# Mutating a minibinder against ribosome-binding factor A

How can a small helical protein cover a surface that is partly oily and partly charged? This site on ribosome-binding factor A, from an unclassified Chloroflexota bacterium, mixes hydrophobic side chains with exposed backbone, arginines and glutamates. A binder has to bury the oily parts without leaving polar groups stranded.

Target sequence: MATTRRQKRIGELLKEELGILLLREARDPRLVGVTVTEVEISPDLGHARVFISLIGDEAERAGALEALDHASGFLRRQLAGRLDLRRVPRLSFHFDESMERGQRILSILHQIEQAHEDEET

Starting binder, 89 residues in three helices: MSEKEKEKKAYEYLRKILKVLENLLKDLKEENDRGGSDEIEFLIRVLEKQIKRLERFLKKPSNPEQIFFAMRYFKENLERLKERIKESQ

Predicted complex (target, then binder):
């Protein structure tokens, strides 16, 4: 199924706002360093799959998912105020396994080229 | 650029990030000494944890994909932390 322009826009907004909220509201030590890498929103806009990454051991990663599930109601309330949505999608959290296992070498090489250019400016 | 050269540059970049994190931590500790807050104390803990994770990552062998992923991860986390620190001041 094709993702609509509205789904893409809302997904990108959720990604940005969740990233900010997690950093600002990371009072739970288990959420320290959690990064939102992608958000996939359902066609009816009722559900969002939030993909995360964390450099840490397996216990830290498991704890991060538990903390996110616990915080989901709070995060939805904050998103409602920021996004002017009639209904904020329900959130589910998943690790981005492909990024953390380093399975996309071409994408990583492009990131190195960008980092090198940033250093030279 | 060969894969070895790209890997070397990624490690150099990660070490630069570590220095920036250490400088931010030093600055926040000095601010905390002058009259801290719960937010500044929390940010100090966040910086200390990220420094320890990056130091641990740098000390063990990693494959190129793991190195490049770590570079993106620590860069994005650093940028977000800088913004939160600025807002706390």
């Amino acid at each position: 199924m094709a993702t609509t322009r509205r789904q893409k826009r809302i997904g990108e907004l959720l990604k940005e706002e969740l990233g900010i909220l997690l950093l600002r509201e990371a009072r739970d030590p288990r959420l320290v360093g959690v990064t939102v890498t992608e958000v996939e929103i359902s066609p009816d806009l009722g559900h969002a799959r939030v993909f995360i990454s964390l450099i840490g051991d397996e216990a830290e990663r498991a704890g991060a998912l538990e903390a996110l599930d616990h915080a989901s109601g709070f995060l939805r309330r904050q998103l409602a105020g920021r996004l002017d949505l009639r209904r904020v999608p329900r959130l589910s959290f998943h690790f981005d396994e492909s990024m953390e296992r380093g399975q996309r070498i071409l994408s990583i090489l492009h990131q190195i080229e960008q980092a090198h250019e940033d250093e030279e400016t | 650029m060969s894969e070895k050269e790209k890997e070397k540059k990624a490690y150099e970049y990660l070490r630069k990030i570590l220095k920036v994190l250490e400088n931010l931590l030093k600055d926040l500790k000095e601010e905390n000494d002058r009259g801290g807050s719960d937010e500044i104390e929390f940010l100090i803990r966040v910086l200390e944890k990220q420094i320890k994770r990056l130091e641990r990552f740098l000390k063990k062998p990693s494959n190129p994909e793991q190195i490049f992923f770590a570079m993106r991860y620590f860069k994005e986390n650093l940028e977000r932390l800088k913004e939160r620190i600025k807002e706390s001041q």

All structures and changes in binding here come from computation, not from measurement. Every mutation is in the binder, and each mutant is built on, and compared with, the best design so far.

1. Weaker or stronger: the binder with Y13L, F42W and M71F?

Prediction: Stronger, so all three carry forward. In helix 1, L13 reaches target A115, where tyrosine had no steady partner. In helix 2, the larger W42 keeps target R27 and adds V32. In helix 3, F71 rests on target I112 as methionine did. Broader hydrophobic coverage probably helps, though no single mutation can be credited.

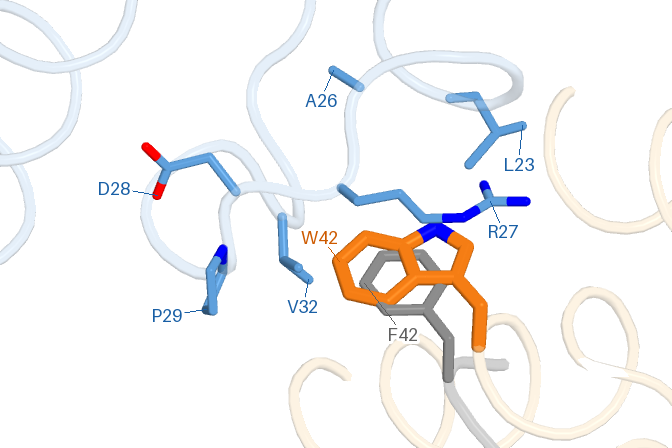
F42W near target R27 and V32, with the old side chain gray, the new one orange and target residues blue. Throughout, dashed lines are the polar contacts of just the one model drawn; the text counts only contacts that most of the models share.

2. Would you keep the E39L mutant or drop it?

Prediction: Drop it; binding suffers. E39, in helix 2, forms a salt bridge with target R27. Leucine cannot pair with that charge, which may be why the model finds no reliable placement for this mutant.

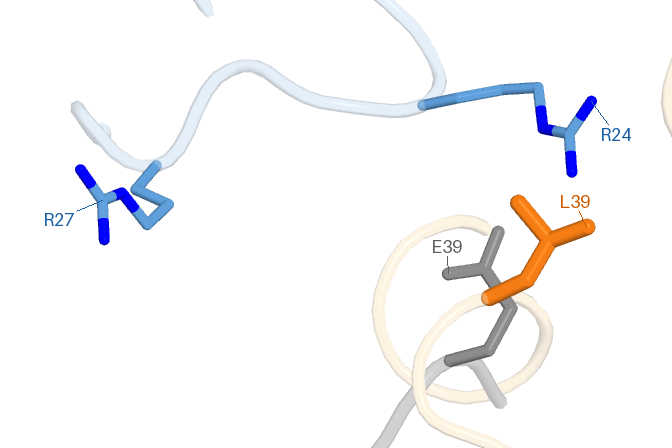
E39L beside target R24 and R27.

3. How does affinity change with K9Q, K49Y and F68G?

Prediction: It falls steeply, and the binding geometry becomes uncertain. Before mutation, K9 lies against target I112 and H116 and pairs with E119, while K49 touches target V32. F68, in helix 3, covers target I108, L109 and I112. Replacing that ring with glycine, which also destabilizes helices, is a plausible cause, but the other mutations may contribute.

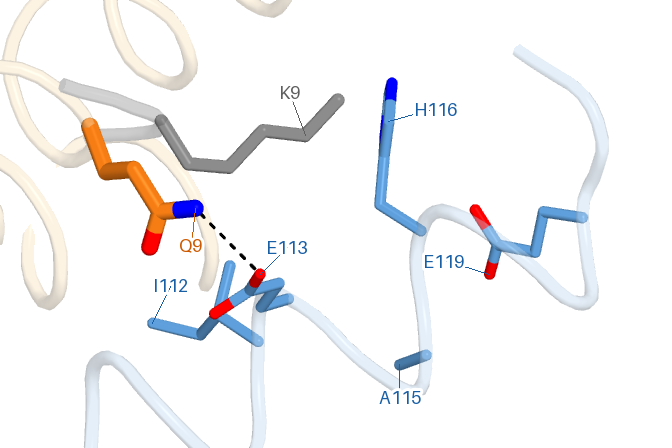
K9Q near target I112, H116 and E119.

4. Does A10M tend to improve or spoil binding?

Prediction: It seems to do neither. A10, in helix 1, only grazes target I112, and the longer methionine finds no lasting partner. Binder F71 also loses its contact with I112. Alanine stays.

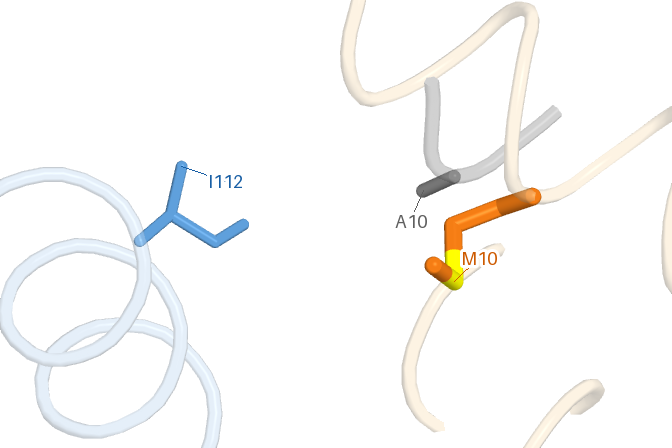
A10M with target I112.

5. Is the binder weaker or stronger with A70V?

Prediction: Weaker, with no dependable model of the complex. A70, in helix 3, sits at the edge of target I55. Valine is bulkier and less suited to helices, so it may crowd this spot or strain the binder.

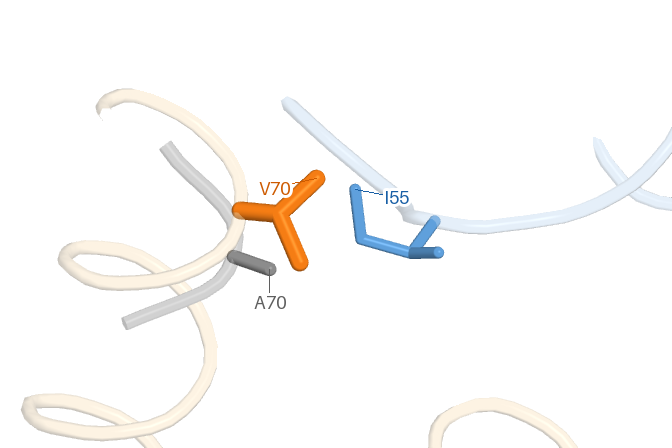
A70V beside target I55.

6. Would you keep F74K and L81W, or drop them?

Prediction: Drop them; binding suffers badly, and the binder cannot be placed with confidence. In helix 3, F74 presses on target I55 and L81 skims target L23. Lysine would bring charge to an oily contact and tryptophan may be too large, but their effects cannot be separated.

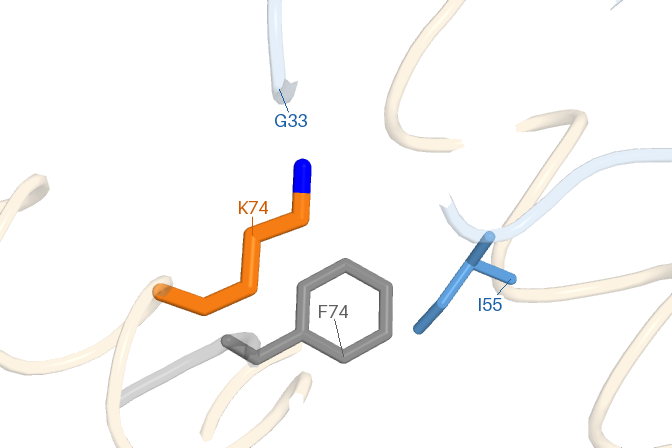
F74K near target G33 and I55.

7. What happens to affinity with L81V?

Prediction: It holds steady. Valine brushes target L23 as lightly as leucine does. New contacts elsewhere, including a hydrogen bond from binder W42 to the target's L23 backbone, bring no clear gain. L81 stays.

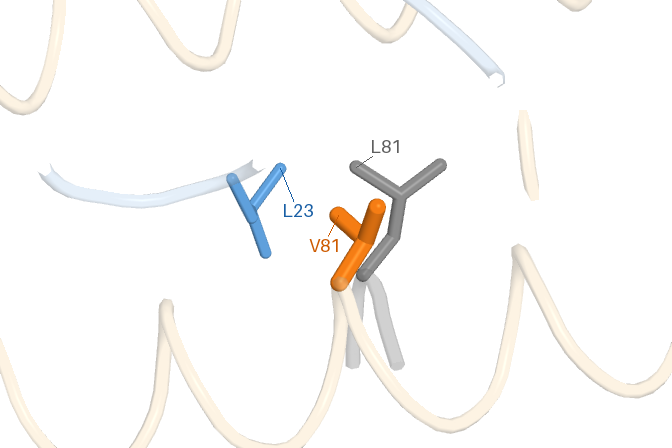
L81V beside target L23.

8. Is R53M likely to improve binding or spoil it?

Prediction: It spoils it severely, leaving no trustworthy bound arrangement. R53, in helix 2, hydrogen-bonds to the backbone of target V32 and I55 and forms a salt bridge with target E60. Methionine is long but can do neither job, suggesting that arginine's charged tip is an anchor.

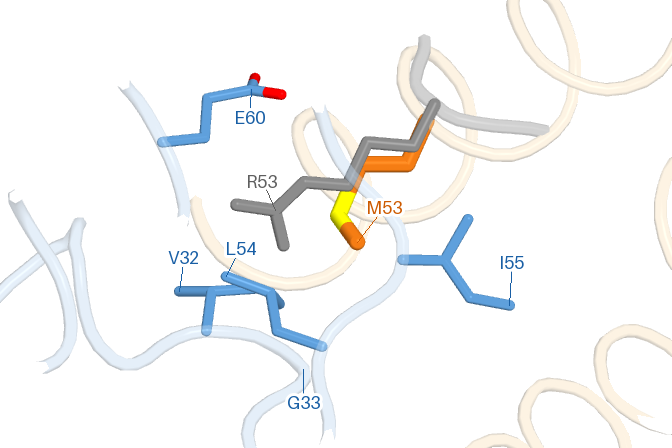
R53M among target V32, I55 and E60.

9. Weaker or stronger: the binder with E87A?

Prediction: Neither. Alanine gives up the salt bridge to target R24, while binder R80 gains a contact with target G19. This pair, near the end of helix 3, may contribute little because water competes for exposed charges. E87 is retained.

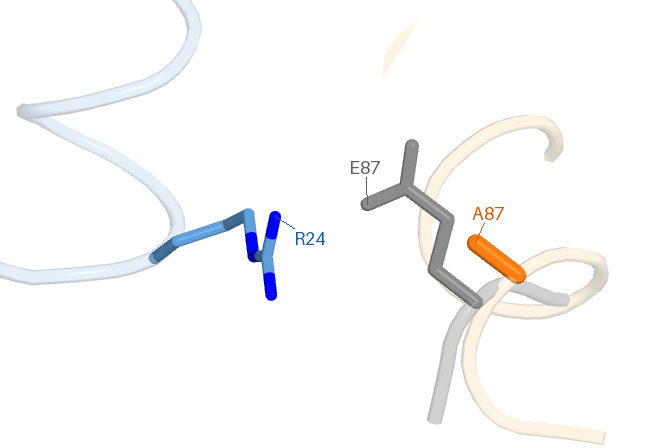
E87A with target R24.

10. Keep or drop the mutant with M1W and Y73W?

Prediction: Drop it; binding is far worse and the docking unreliable. Terminal M1 hardly reaches target I112. Y73, in helix 3, fits against target G33, L54 and I55 and hydrogen-bonds to the G33 backbone. Losing that hydroxyl and enlarging the ring is the likelier problem, though M1W is not ruled out.

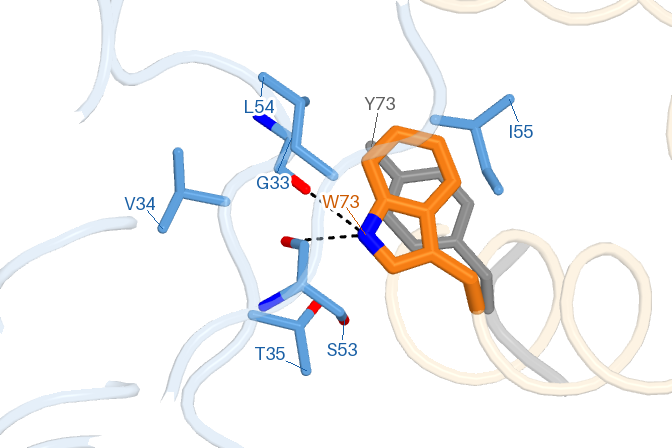
Y73W near target G33, L54 and I55.

11. How does affinity respond to R72S?

Prediction: It rises, and S72 carries forward. R72, in helix 3, touches target M99 and I108. Serine keeps only I108, and binder F69 also loses M99. These losses do not explain the gain; perhaps a long, charged side chain is costly to confine beside hydrophobic residues.

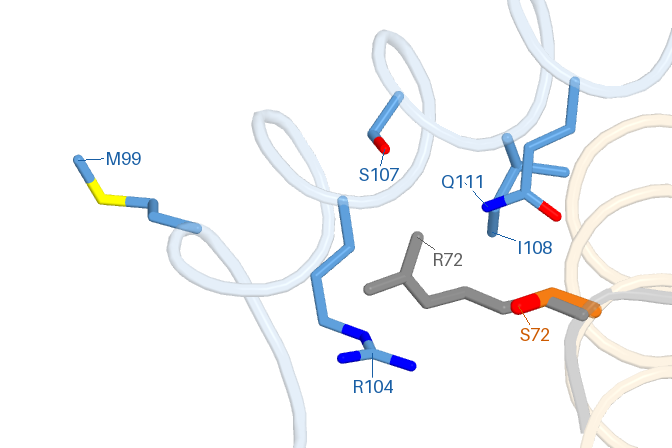
R72S near target M99 and I108.

12. Do K6Y and N77Q together tend to improve or spoil binding?

Prediction: They tend to improve it, and both are adopted. In helix 1, Y6 keeps target L109, adds I112 and replaces lysine's salt bridge to E113 with a hydrogen bond. In helix 3, N77 only skims target G33, whereas the longer Q77 settles against it and hydrogen-bonds to T35. Binder Q50 and F71 also gain contacts, with target V32 and Q111 respectively. Either mutation could supply the benefit.

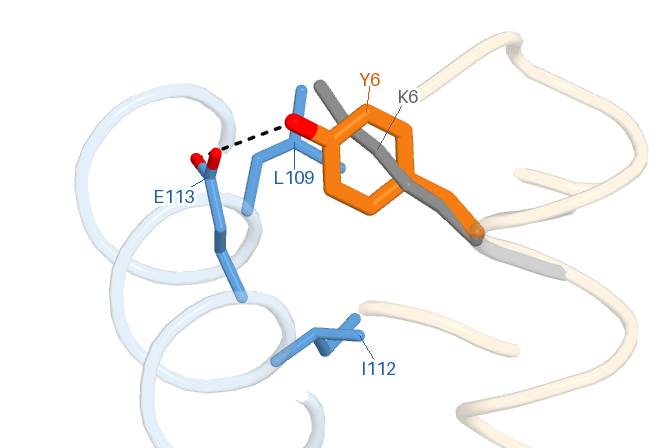
K6Y beside target L109, I112 and E113.

13. Does E87D make the binder weaker or stronger?

Prediction: Neither. The shorter aspartate still pairs with target R24, although binder L13 slips off target I112. As with alanine, position 87 seems tolerant, and glutamate remains.

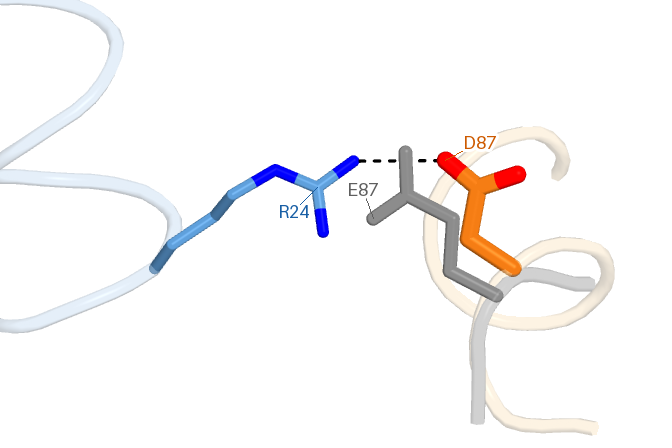
E87D with target R24.

14. Would you keep the mutant with K49Y and Q77N?

Prediction: Drop it; binding suffers greatly. In helix 2, Y49 adds target P29 to the V32 contact, but N77 loses the hydrogen bond to target T35. Binder F69 shifts from target I55 toward I105 and I108, hinting that helix 3 sits differently. Both mutants containing Y49 fare poorly, yet neither isolates it.

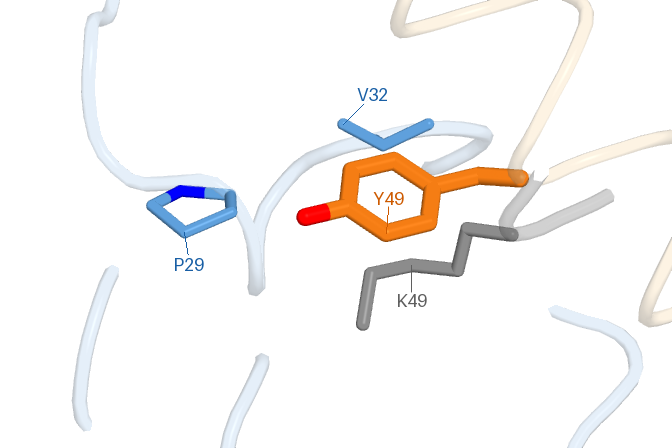
K49Y near target P29 and V32.

15. What do Q50I and E87K do to affinity?

Prediction: It holds steady, so neither is kept. In helix 2, I50 touches target V32 just as glutamine does. K87 puts a positive charge near target R24, binder R53 loses its bond to the target's I55 backbone, and binder R84 leaves target L23. Even charge reversal at 87 appears tolerable in this pairing.

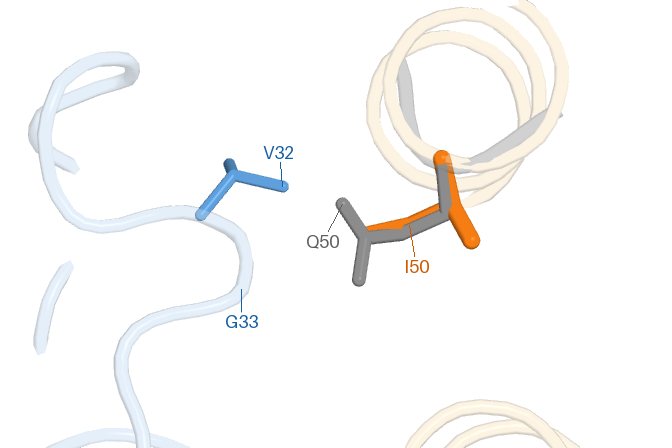
Q50I beside target V32 and G33.

16. Are Y6L and E65Q likely to improve or spoil binding?

Prediction: They seem to do neither, and are set aside. L6 covers target L109, I112 and E113 without tyrosine's hydrogen bond, so packing may matter more than the hydroxyl. Position 65, in helix 3, is peripheral either way: glutamate grazes target I105, and glutamine grazes I105 and E100.

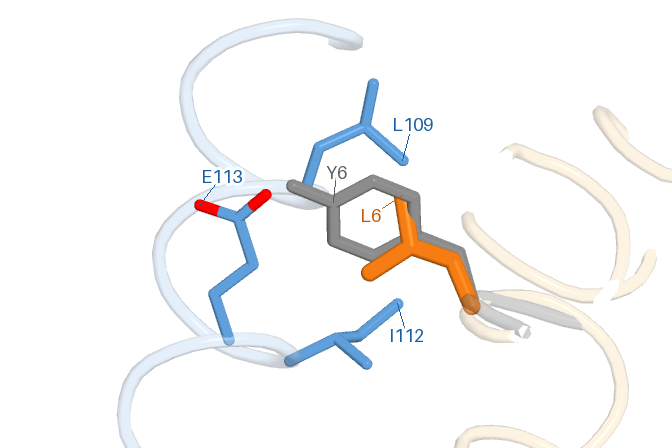
Y6L near target L109, I112 and E113.

17. Weaker or stronger: the binder with K9I and K49I?

Prediction: Stronger, and both are kept. I9 retains target I112 and H116 but gives up the salt bridge to E119. I49 covers target P29 as well as V32. Binder R45 also reaches target P29, and binder R53 packs against target E60 while losing its bond to the I55 backbone. Compact hydrophobic side chains plausibly suit these patches better than lysine, though the two mutations are only tried together.

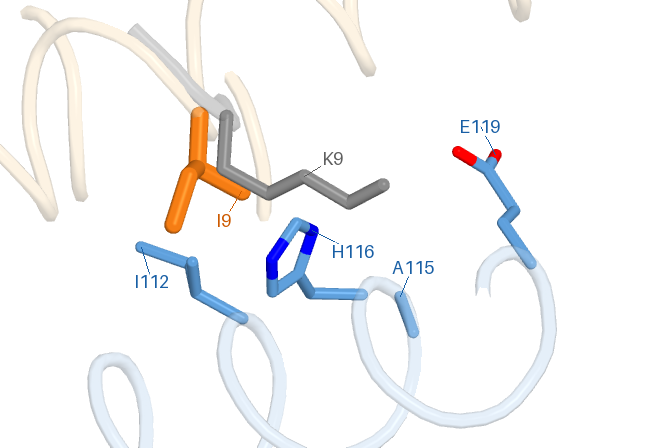
K9I near target I112, H116 and E119.

Which design is best overall? It is this last mutant, carrying K6Y, K9I, Y13L, F42W, K49I, M71F, R72S and N77Q. It is predicted to bind far better than the starting design, with a confidently modelled interface.

Final sequence: MSEKEYEKIAYELLRKILKVLENLLKDLKEENDRGGSDEIEWLIRVLEIQIKRLERFLKKPSNPEQIFFAFSYFKEQLERLKERIKESQ

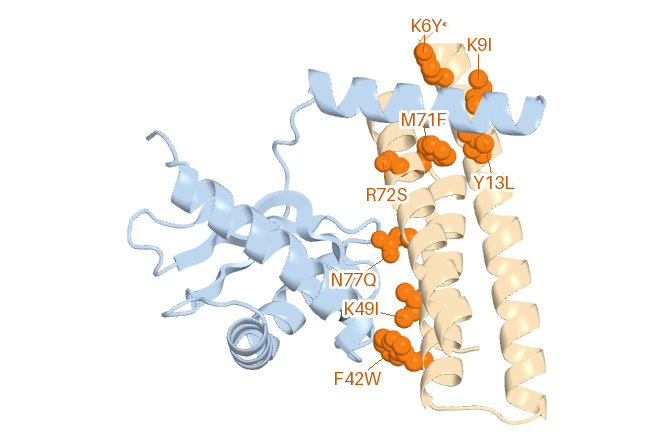
The final complex, with the target pale blue, the binder pale orange and side chains that differ from the start as orange spheres.

What does this target want from a binder? The predictions favor hydrophobic cover in three places, though much of the evidence comes from combined mutations. Binder Y6, I9, L13, F68 and F71 surround I112 on the target's helix. Binder W42, V46 and I49 cover the target loop around P29 and V32. Binder F69, Y73 and F74 gather on target I55.

They also favor a few well-placed polar groups on the binder: arginine at 53 for target E60 and the V32 backbone, glutamate at 39 for target R27, and probably tyrosine at 73 and glutamine at 77 for the target's G33 backbone and T35. Small side chains suit binder positions 70 and 72, while 87 accepts varied chemistry.

The predictions argue against making binder positions 39 or 53 nonpolar, or putting valine at 70. Less certainly, they warn against glycine at 68, lysine at 74, tyrosine at 49 and tryptophan at 73 or 81.